Shaping a nanobody against the sulfurtransferase TusC

A tyrosine at the end of a helix is the most distinctive residue on this patch of TusC, a gammaproteobacterial sulfurtransferase. Nothing here is measured in a lab: structures and outcomes alike are computed.

Target sequence: MNKPKTKKLLFLFRHAPYGSALAKEGIDAVLAASAYDQDLSVLFMDDGVFQLLKHQKPDDIEEKNIINILSAFTLYDIQSLFVCQESLAERGLRNTDIAIGINIVAHNTVSQLLSQQDHILSF

Starting nanobody: QVQLQESGGGLVQAGGSLRLSCAASGNTSSIDAMGWYRQAPGKEREFVAGIYSRRTYYADSVKGRFTISRDNAKNTVYLQMNSLKPEDTAVYYCAAFDLEYLYIYWGQGTQVTVSS

Computed backbone of the complex, before any changes:
Amino acid sequence: MNKPKTKKLLFLFRHAPYGSALAKEGIDAVLAASAYDQDLSVLFMDDGVFQLLKHQKPDDIEEKNIINILSAFTLYDIQSLFVCQESLAERGLRNTDIAIGINIVAHNTVSQLLSQQDHILSF
Amino acid sequence: QVQLQESGGGLVQAGGSLRLSCAASGNTSSIDAMGWYRQAPGKEREFVAGIYSRRTYYADSVKGRFTISRDNAKNTVYLQMNSLKPEDTAVYYCAAFDLEYLYIYWGQGTQVTVSS
């Protein structure tokens, strides 16, 4: 008797966090999905890479919350975290600008990641 | 705000057992995942065990020896540590994630010392 196959879900963050609740909705979706036996991946690309900055603009409480949430992903056993290398380079960002240890992947690996998913949810 | 209080640490001989407790107090209605981390002198803090939605996860180094459990009525998480080794010596920190504020809270830590 076969058990249902685990689905591969990717949560795609493409937008900057400023003045938007999209990052929060995406993070809430990742955490809600982690309660089910699914193979979760999280990818930051395009302007979404700004959600990973250690030193964001002053007076932005949401930026501190995002950093804390990304640091908490270990508690939810979420370890497949990726950031697009080209998206960082195009924006002048270096690894030292990013809040947590995330797998930095080239565009061809990004393409492979996206092609392997059963579902992609964009934020 | 949420406060976490660890207890149950101490000195134990190798092969022995300890049970750690972490009680969450304050506005705990949105606390979701809870877990344990540890930090040995001169090393980085490392994950030990986590629990959310009745699922448990363990670092490879403690799997089979440590068991995490949770009392939902009291927002208290426990770490049963069996077959302790000197390598388990560390300060153990409780962590809790608040879904409403999207924030992780840390306890002050409790010392566990395992003598050979």
């Amino acid at each position: 008797m076969n058990k249902p196959k685990t689905k591969k879900l990717l949560f795609l963050f493409r937008h900057a966090p400023y003045g938007s609740a999209l990052a929060k909705e995406g993070i809430d979706a990742v955490l809600a999905a982690s309660a089910y036996d699914q193979d979760l991946s999280v990818l930051f690309m395009d302007d979404g890479v700004f959600q990973l900055l250690k030193h964001q603009k002053p007076d932005d409480i949401e930026e501190k919350n995002i950093i804390n949430i990304l640091s908490a992903f270990t508690l939810y056993d979420i370890q497949s975290l990726f950031v697009c290398q080209e998206s960082l380079a195009e924006r002048g960002l270096r690894n030292t600008d990013i809040a947590i240890g995330i797998n930095i992947v080239a565009h061809n690996t990004v393409s492979q990641l996206l092609s392997q998913q059963d579902h992609i949810l964009s934020f | 705000q949420v406060q976490l209080q660890e207890s149950g640490g101490g000195l134990v001989q190798a092969g022995g057992s300890l049970r750690l407790s972490c009680a969450a107090s304050g506005n705990t209605s949105s606390i979701d995942a809870m877990g344990w981390y540890r930090q040995a002198p001169g090393k980085e803090r490392e994950f030990v065990a986590g629990i959310y939605s009745r699922r448990t996860y363990y670092a490879d180094s403690v799997k089979g020896r440590f068991t995490i459990s949770r009392d939902n009525a009291k927002n208290t998480v426990y770490l049963q540590m069996n077959s302790l080794k000197p390598e388990d010596t560390a300060v153990y920190y409780c962590a809790a994630f608040d879904l409403e504020y999207l924030y992780i809270y840390w306890g002050q830590g409790t010392q566990v010392t395992v003598s050979s």

Numbering runs sequentially along each chain, without an antibody scheme. Target residues are marked as TusC's, and all others belong to the nanobody. Each step changes the parent, the best design so far. The starting design cannot be placed on the target with confidence.

Step 1. Would one expect Y52E in CDR2 with Y103F in CDR3 to bind less well than the parent?

Prediction: Yes, weaker binding is anticipated. One change trades a ring for an acid and the other removes a hydroxyl. Neither design has a reliable pose, so contacts cannot explain the loss.

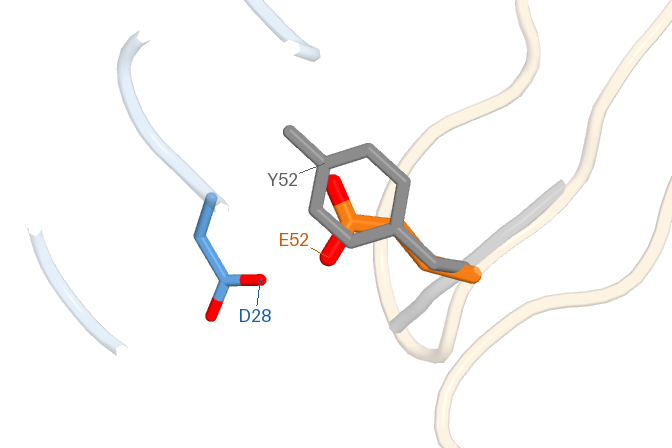
Y52E near TusC D28, with the old binder laid onto the new pose; in close-ups the old side chain is gray, the new one orange and target residues blue. Throughout, dashed lines are the polar contacts of just the one model drawn; the discussion ignores those that don't recur across predictions.

Step 2. In short, what is the expected effect of I104N in CDR3?

Prediction: It should diminish binding. A small amide replaces a hydrophobic side chain. Nonpolar bulk may be useful here, but the pose remains too uncertain to show why.

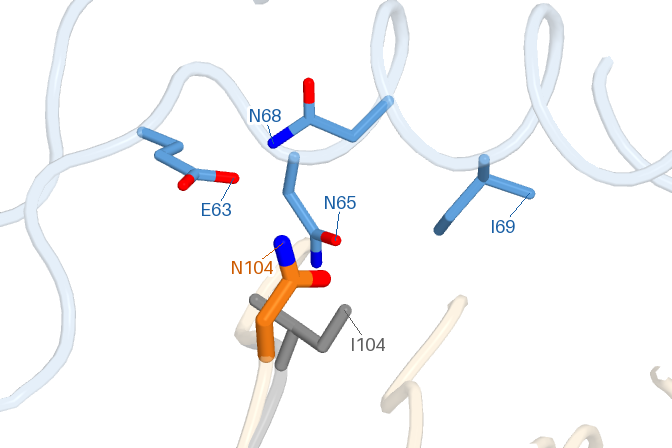
I104N with TusC E63, N65, N68 and I69, the old binder laid onto the new pose.

Step 3. True or false: Y52L in CDR2 with F97R in CDR3 would favor binding.

Prediction: False; the pair is expected to disfavor it. Both positions lose an aromatic ring, and one gains a charge. With no trustworthy pose, the cost cannot be assigned to either.

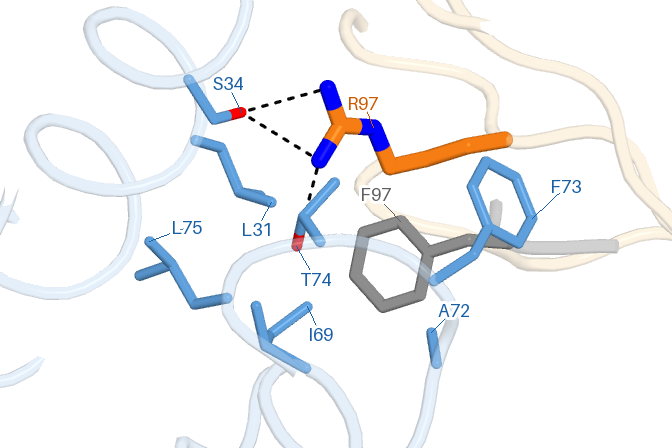
F97R with TusC residues including L31, I69, A72 and L75.

Step 4. What does G35F in CDR1 with Y57W in CDR2 do to binding?

Prediction: It weakens binding in the model. Both changes add bulk, and a ring in place of glycine could crowd its neighbors, though the unsettled pose leaves that a guess.

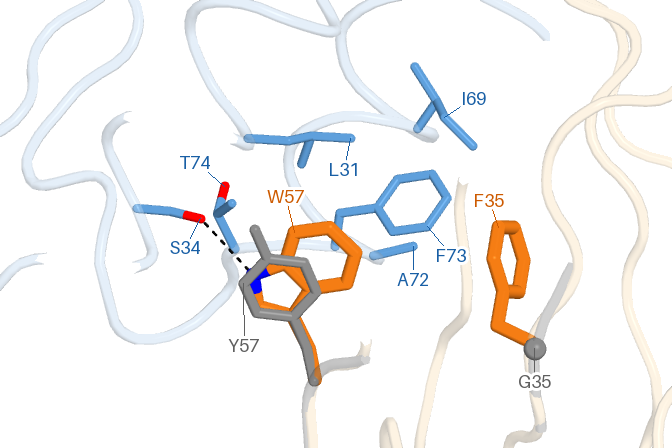
Y57W and G35F with TusC residues including L31, S34, I69 and T74, the old binder laid onto the new pose.

Step 5. Should I prioritize Y103T in CDR3 when choosing binders to make?

Prediction: No particular reason; computed binding is about the same. The ring seems dispensable in this still poorly placed design. The parent stays.

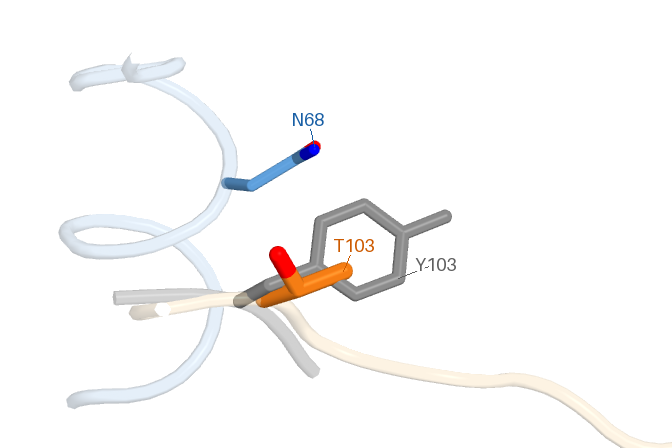
Y103T near TusC N68.

Step 6. Would one expect G35D in CDR1 with L99I in CDR3 to bind less well than the parent?

Prediction: Yes, weaker binding is anticipated. Glycine gives way to an acid, and leucine to its beta-branched isomer. Again there are no dependable contacts to explain the result.

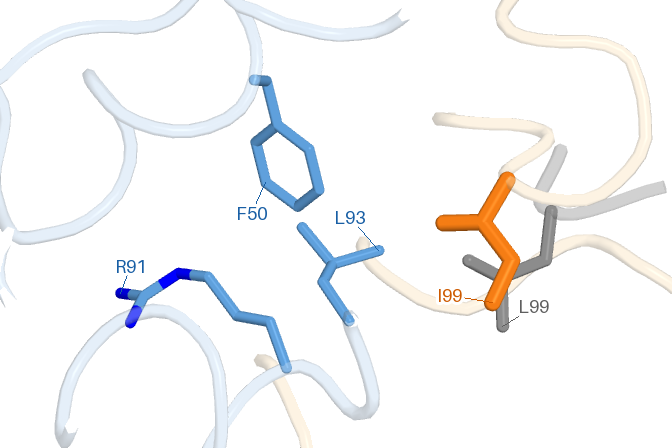
L99I with TusC F50, R91 and L93, the old binder laid onto the new pose.

Step 7. Briefly, what is the expected effect of L102Q in CDR3?

Prediction: It should enhance binding. A credible pose emerges, with Q102 hydrogen bonding to TusC D28 on a helix. An amide can donate to a carboxylate as leucine cannot, which plausibly helps fix the loop in place. L102Q is carried forward.

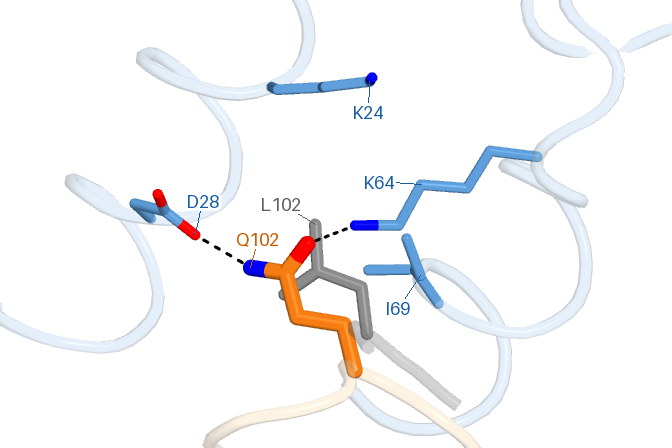
L102Q with TusC K24, D28, K64 and I69.

Step 8. True or false: Y57N in CDR2 with I104M in CDR3 would favor binding.

Prediction: True, as modelled. Y57 rests against TusC D77, and N57 keeps that contact while adding a hydrogen bond to the backbone of TusC T74. I104 meets only TusC N68, whereas the longer, flexible M104 also lies along TusC S71, A72 and L75.

Elsewhere, Y52 gains a hydrogen bond to the backbone of TusC Y76, the helix-end tyrosine, while F97 reaches TusC I69 and L99 reaches TusC L31. The whole interface appears to seat more closely, though the credit cannot be divided. Both changes are kept.

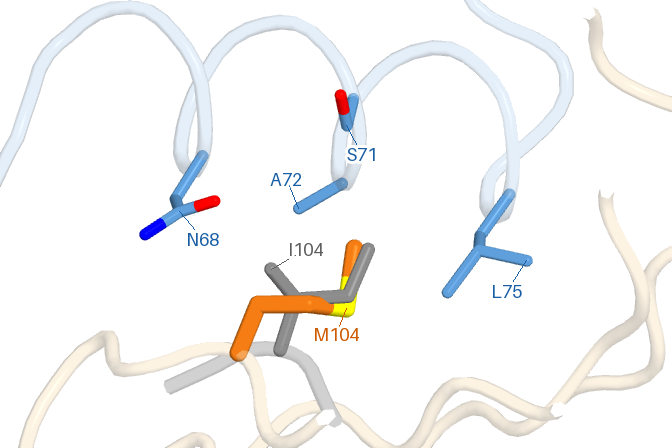
I104M with TusC N68, S71, A72 and L75.

Step 9. What does E100T in CDR3 do to binding?

Prediction: Nothing notable; modelled binding holds steady. Glutamate and threonine each just graze TusC K24, so the acid probably gains little from that lysine. The parent stays.

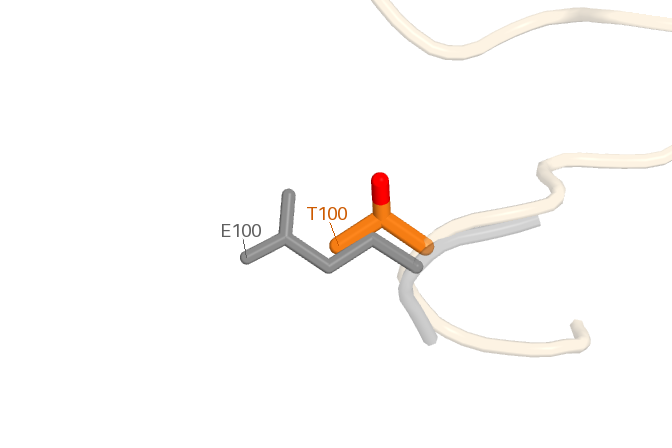
E100T, with no target residue close enough to draw.

Step 10. Should I prioritize R55W in CDR2?

Prediction: No; computed binding falls. R55 forms a salt bridge with TusC D37 and a hydrogen bond to the backbone of TusC A35. Tryptophan merely leans on that alanine, and the contacts of F97 with TusC I69 and L99 with TusC L31 also disappear. The arginine seems to be an anchor whose loss loosens CDR3 too.

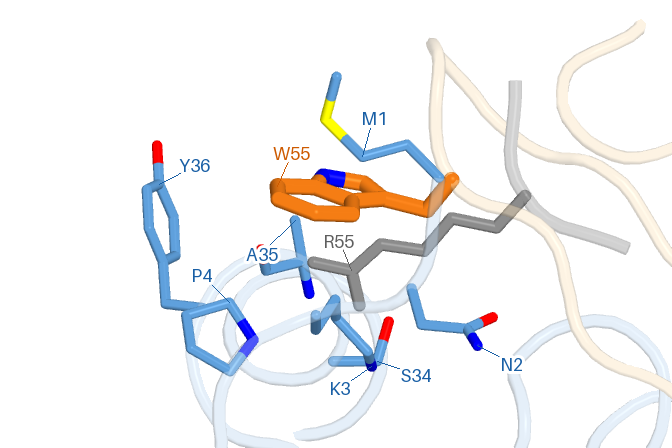
R55W with TusC residues including S34, A35 and Y36.

Step 11. Would one expect L99R in CDR3 to bind less well than the parent?

Prediction: No; better binding is anticipated. Like leucine, arginine lies against TusC L31, but it adds a salt bridge to TusC D28. Its hydrocarbon stem and charged tip seem well matched to a spot where a nonpolar residue borders an acid. L99R joins the parent.

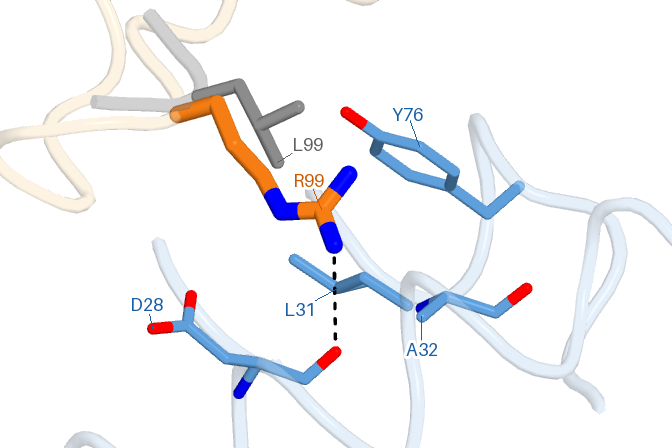
L99R with TusC D28, L31, A32 and Y76.

Step 12. What is the expected effect of R55S in CDR2 with Q102W in CDR3?

Prediction: It should diminish binding. Serine makes no lasting target contact, giving up the bonds of R55 to TusC A35 and D37. W102 keeps glutamine's contacts with TusC K24, I27 and K64 and adds TusC I69, but loses the hydrogen bonds to TusC D28 and the TusC K24 backbone. F97 also leaves TusC L31, and M104 leaves TusC N68 and S71. Both changes sacrifice polar bonds, so either could be responsible.

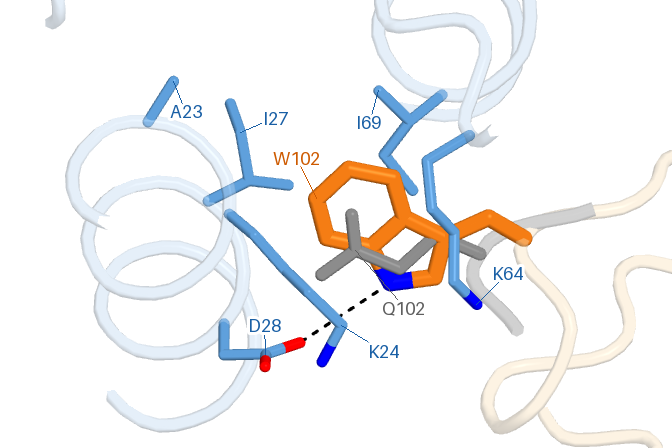
Q102W with TusC residues including K24, I27, D28 and I69.

Step 13. True or false: D32Y in CDR1 with F97Y in CDR3 would favor binding.

Prediction: False; the pair is expected to disfavor it greatly. Y32 still touches TusC Y76 but lacks the aspartate's hydrogen bond to it. F97 sits among TusC L31, I69, A72 and Y76, and Y97 loses the isoleucine from that group. Y37 also parts from TusC L75, R99 from TusC L31, and W106 loses its hydrogen bond to TusC N68. A hydroxyl may fit poorly in this nonpolar patch, or the larger residue at 32 may push the partners apart.

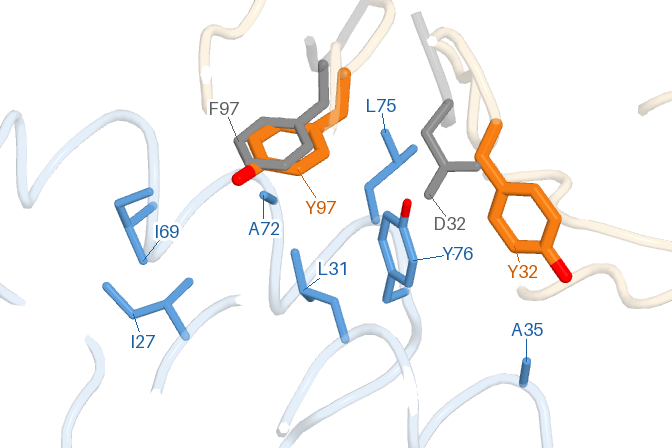
F97Y and D32Y with TusC residues including L31, I69, A72 and Y76.

Step 14. What does Y52R in CDR2 with Y101L in CDR3 do to binding?

Prediction: It strengthens binding in the model. In this parent, Y52 lies against TusC S34 and Y76 and hydrogen bonds only to the serine's backbone. R52 keeps those contacts and bonds to the backbone of both, as suits a long side chain with several donors. Position 101 has no steady contact before or after, and Y37 loses touch with TusC L75. The contacts point toward the arginine, but neither change is tested alone. Both are carried forward.

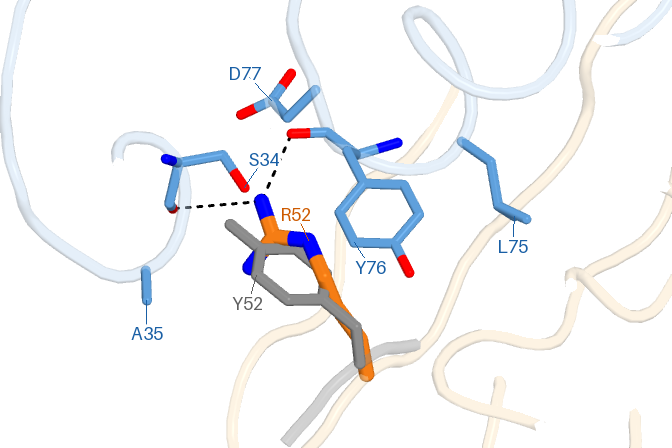
Y52R with TusC S34, A35, L75, Y76 and D77.

Step 15. Should I prioritize S30G in CDR1 with S53G in CDR2?

Prediction: No particular reason; computed binding is about the same. Neither position holds on to the target as serine or glycine. E44 picks up TusC I100, and R99 gains TusC A32 while losing a hydrogen bond to the TusC D28 backbone, with no evident net effect. The parent stays.

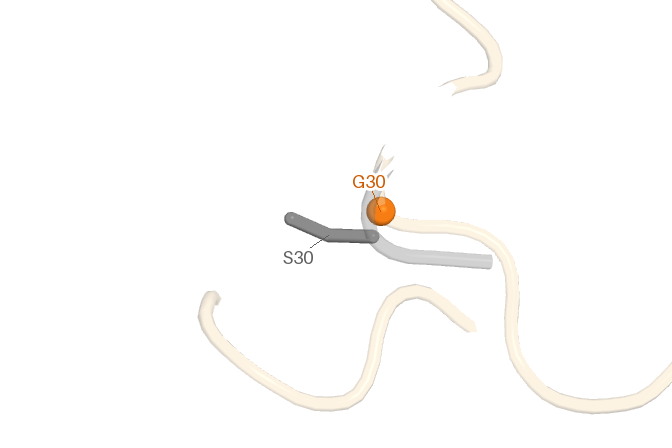
S30G, with no target residue near enough to draw.

Step 16. Would one expect Q102Y in CDR3 to bind less well than the parent?

Prediction: Yes, weaker binding is anticipated. Q102 touches TusC K24 and I27 and hydrogen bonds to the lysine's backbone. Tyrosine touches TusC I27 and I69 without that bond, and R55 loses its bond to the TusC A35 backbone. Leucine, tryptophan and tyrosine all appear in poorer designs than glutamine, suggesting that a slim amide matters more here than nonpolar surface.

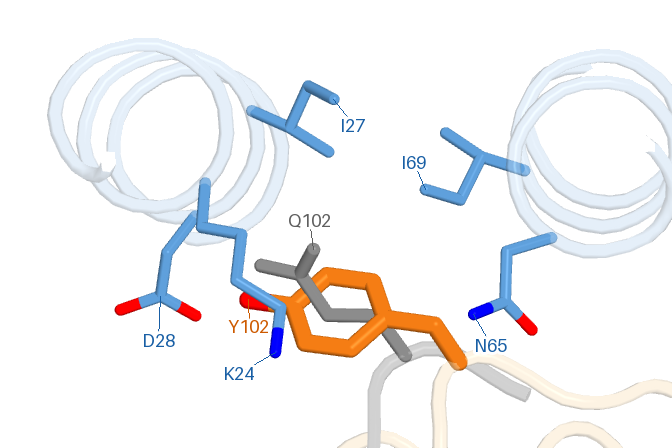
Q102Y with TusC K24, I27, D28, N65 and I69.

Step 17. Briefly, what is the expected effect of G35R in CDR1 with R52E in CDR2?

Prediction: It should diminish binding sharply. The variant can no longer be placed reliably. Glutamate cannot donate the hydrogen bonds that R52 makes to the backbone of TusC S34 and Y76. G35 only brushes TusC L75, but there may be no room for arginine there. Either change could account for the drop.

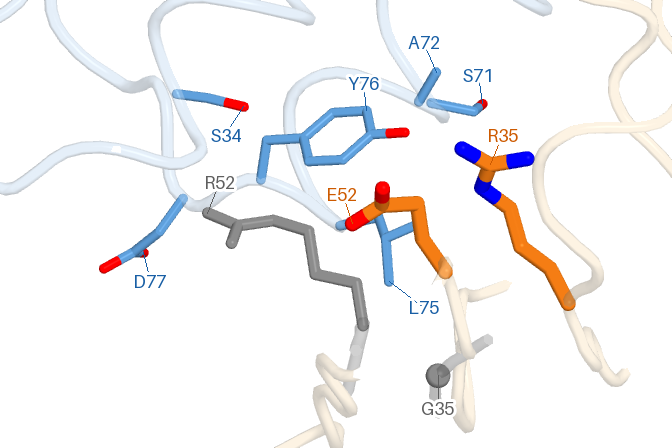
R52E and G35R with TusC residues including S34, L75, Y76 and D77.

Step 18. True or false: T28I in CDR1 with S53G in CDR2 would favor binding.

Prediction: False; modelled binding is essentially unaffected. Neither position makes a lasting target contact before or after, which probably explains the tolerance. The parent stays.

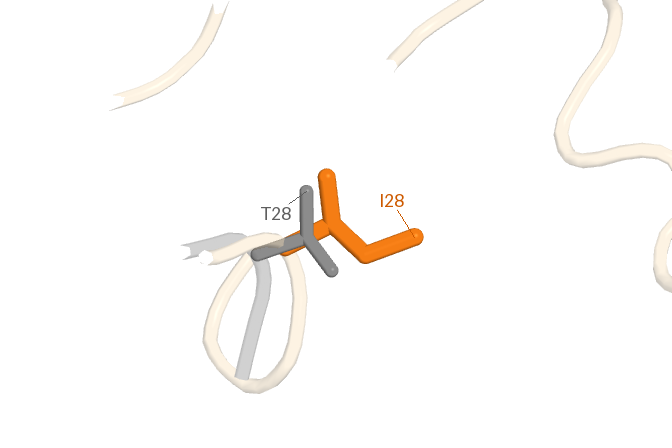
T28I, with no target residue within drawing range.

The best design is the one from step 14, carrying Y52R, Y57N, L99R, Y101L, Q102 from L102Q, and I104M. It is predicted to bind far better than the start, with a moderately confident interface.

Final nanobody: QVQLQESGGGLVQAGGSLRLSCAASGNTSSIDAMGWYRQAPGKEREFVAGIRSRRTNYADSVKGRFTISRDNAKNTVYLQMNSLKPEDTAVYYCAAFDRELQYMYWGQGTQVTVSS

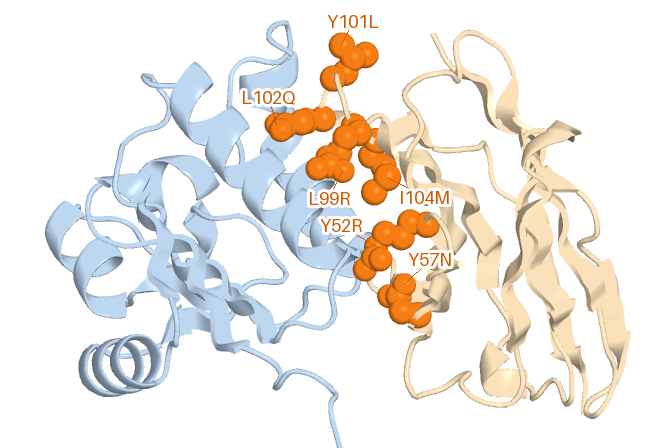
The whole final complex, with TusC pale blue, the nanobody pale orange and side chains that differ from the start as orange spheres.

The predictions favor nonpolar side chains over TusC's helical patch of L31, I69, A72, L75 and Y76. A phenylalanine at 97 and a flexible methionine at 104 cover it, helped by A33 and framework F47. D32 hydrogen bonds to TusC Y76, and framework Y37 and W106 bond to the TusC S71 backbone and TusC N68, respectively.

Around that patch, they favor positive charges and hydrogen bond donors. Arginines at 55 and 99 pair with TusC D37 and D28. Arginine at 52 reaches the backbone of TusC S34 and Y76, asparagine at 57 that of TusC T74, and glutamine at 102 that of TusC K24. Single changes give the clearest support for R55, R99 and Q102, while positions 28, 30, 53 and 100 tolerate the replacements tried.

The predictions argue against aromatic rings in place of R55 or Q102 and, in the uncertain starting design, asparagine at 104. With less certainty, because these changes come only in pairs, they also argue against an acid at 52 and against replacing G35, D32 or F97.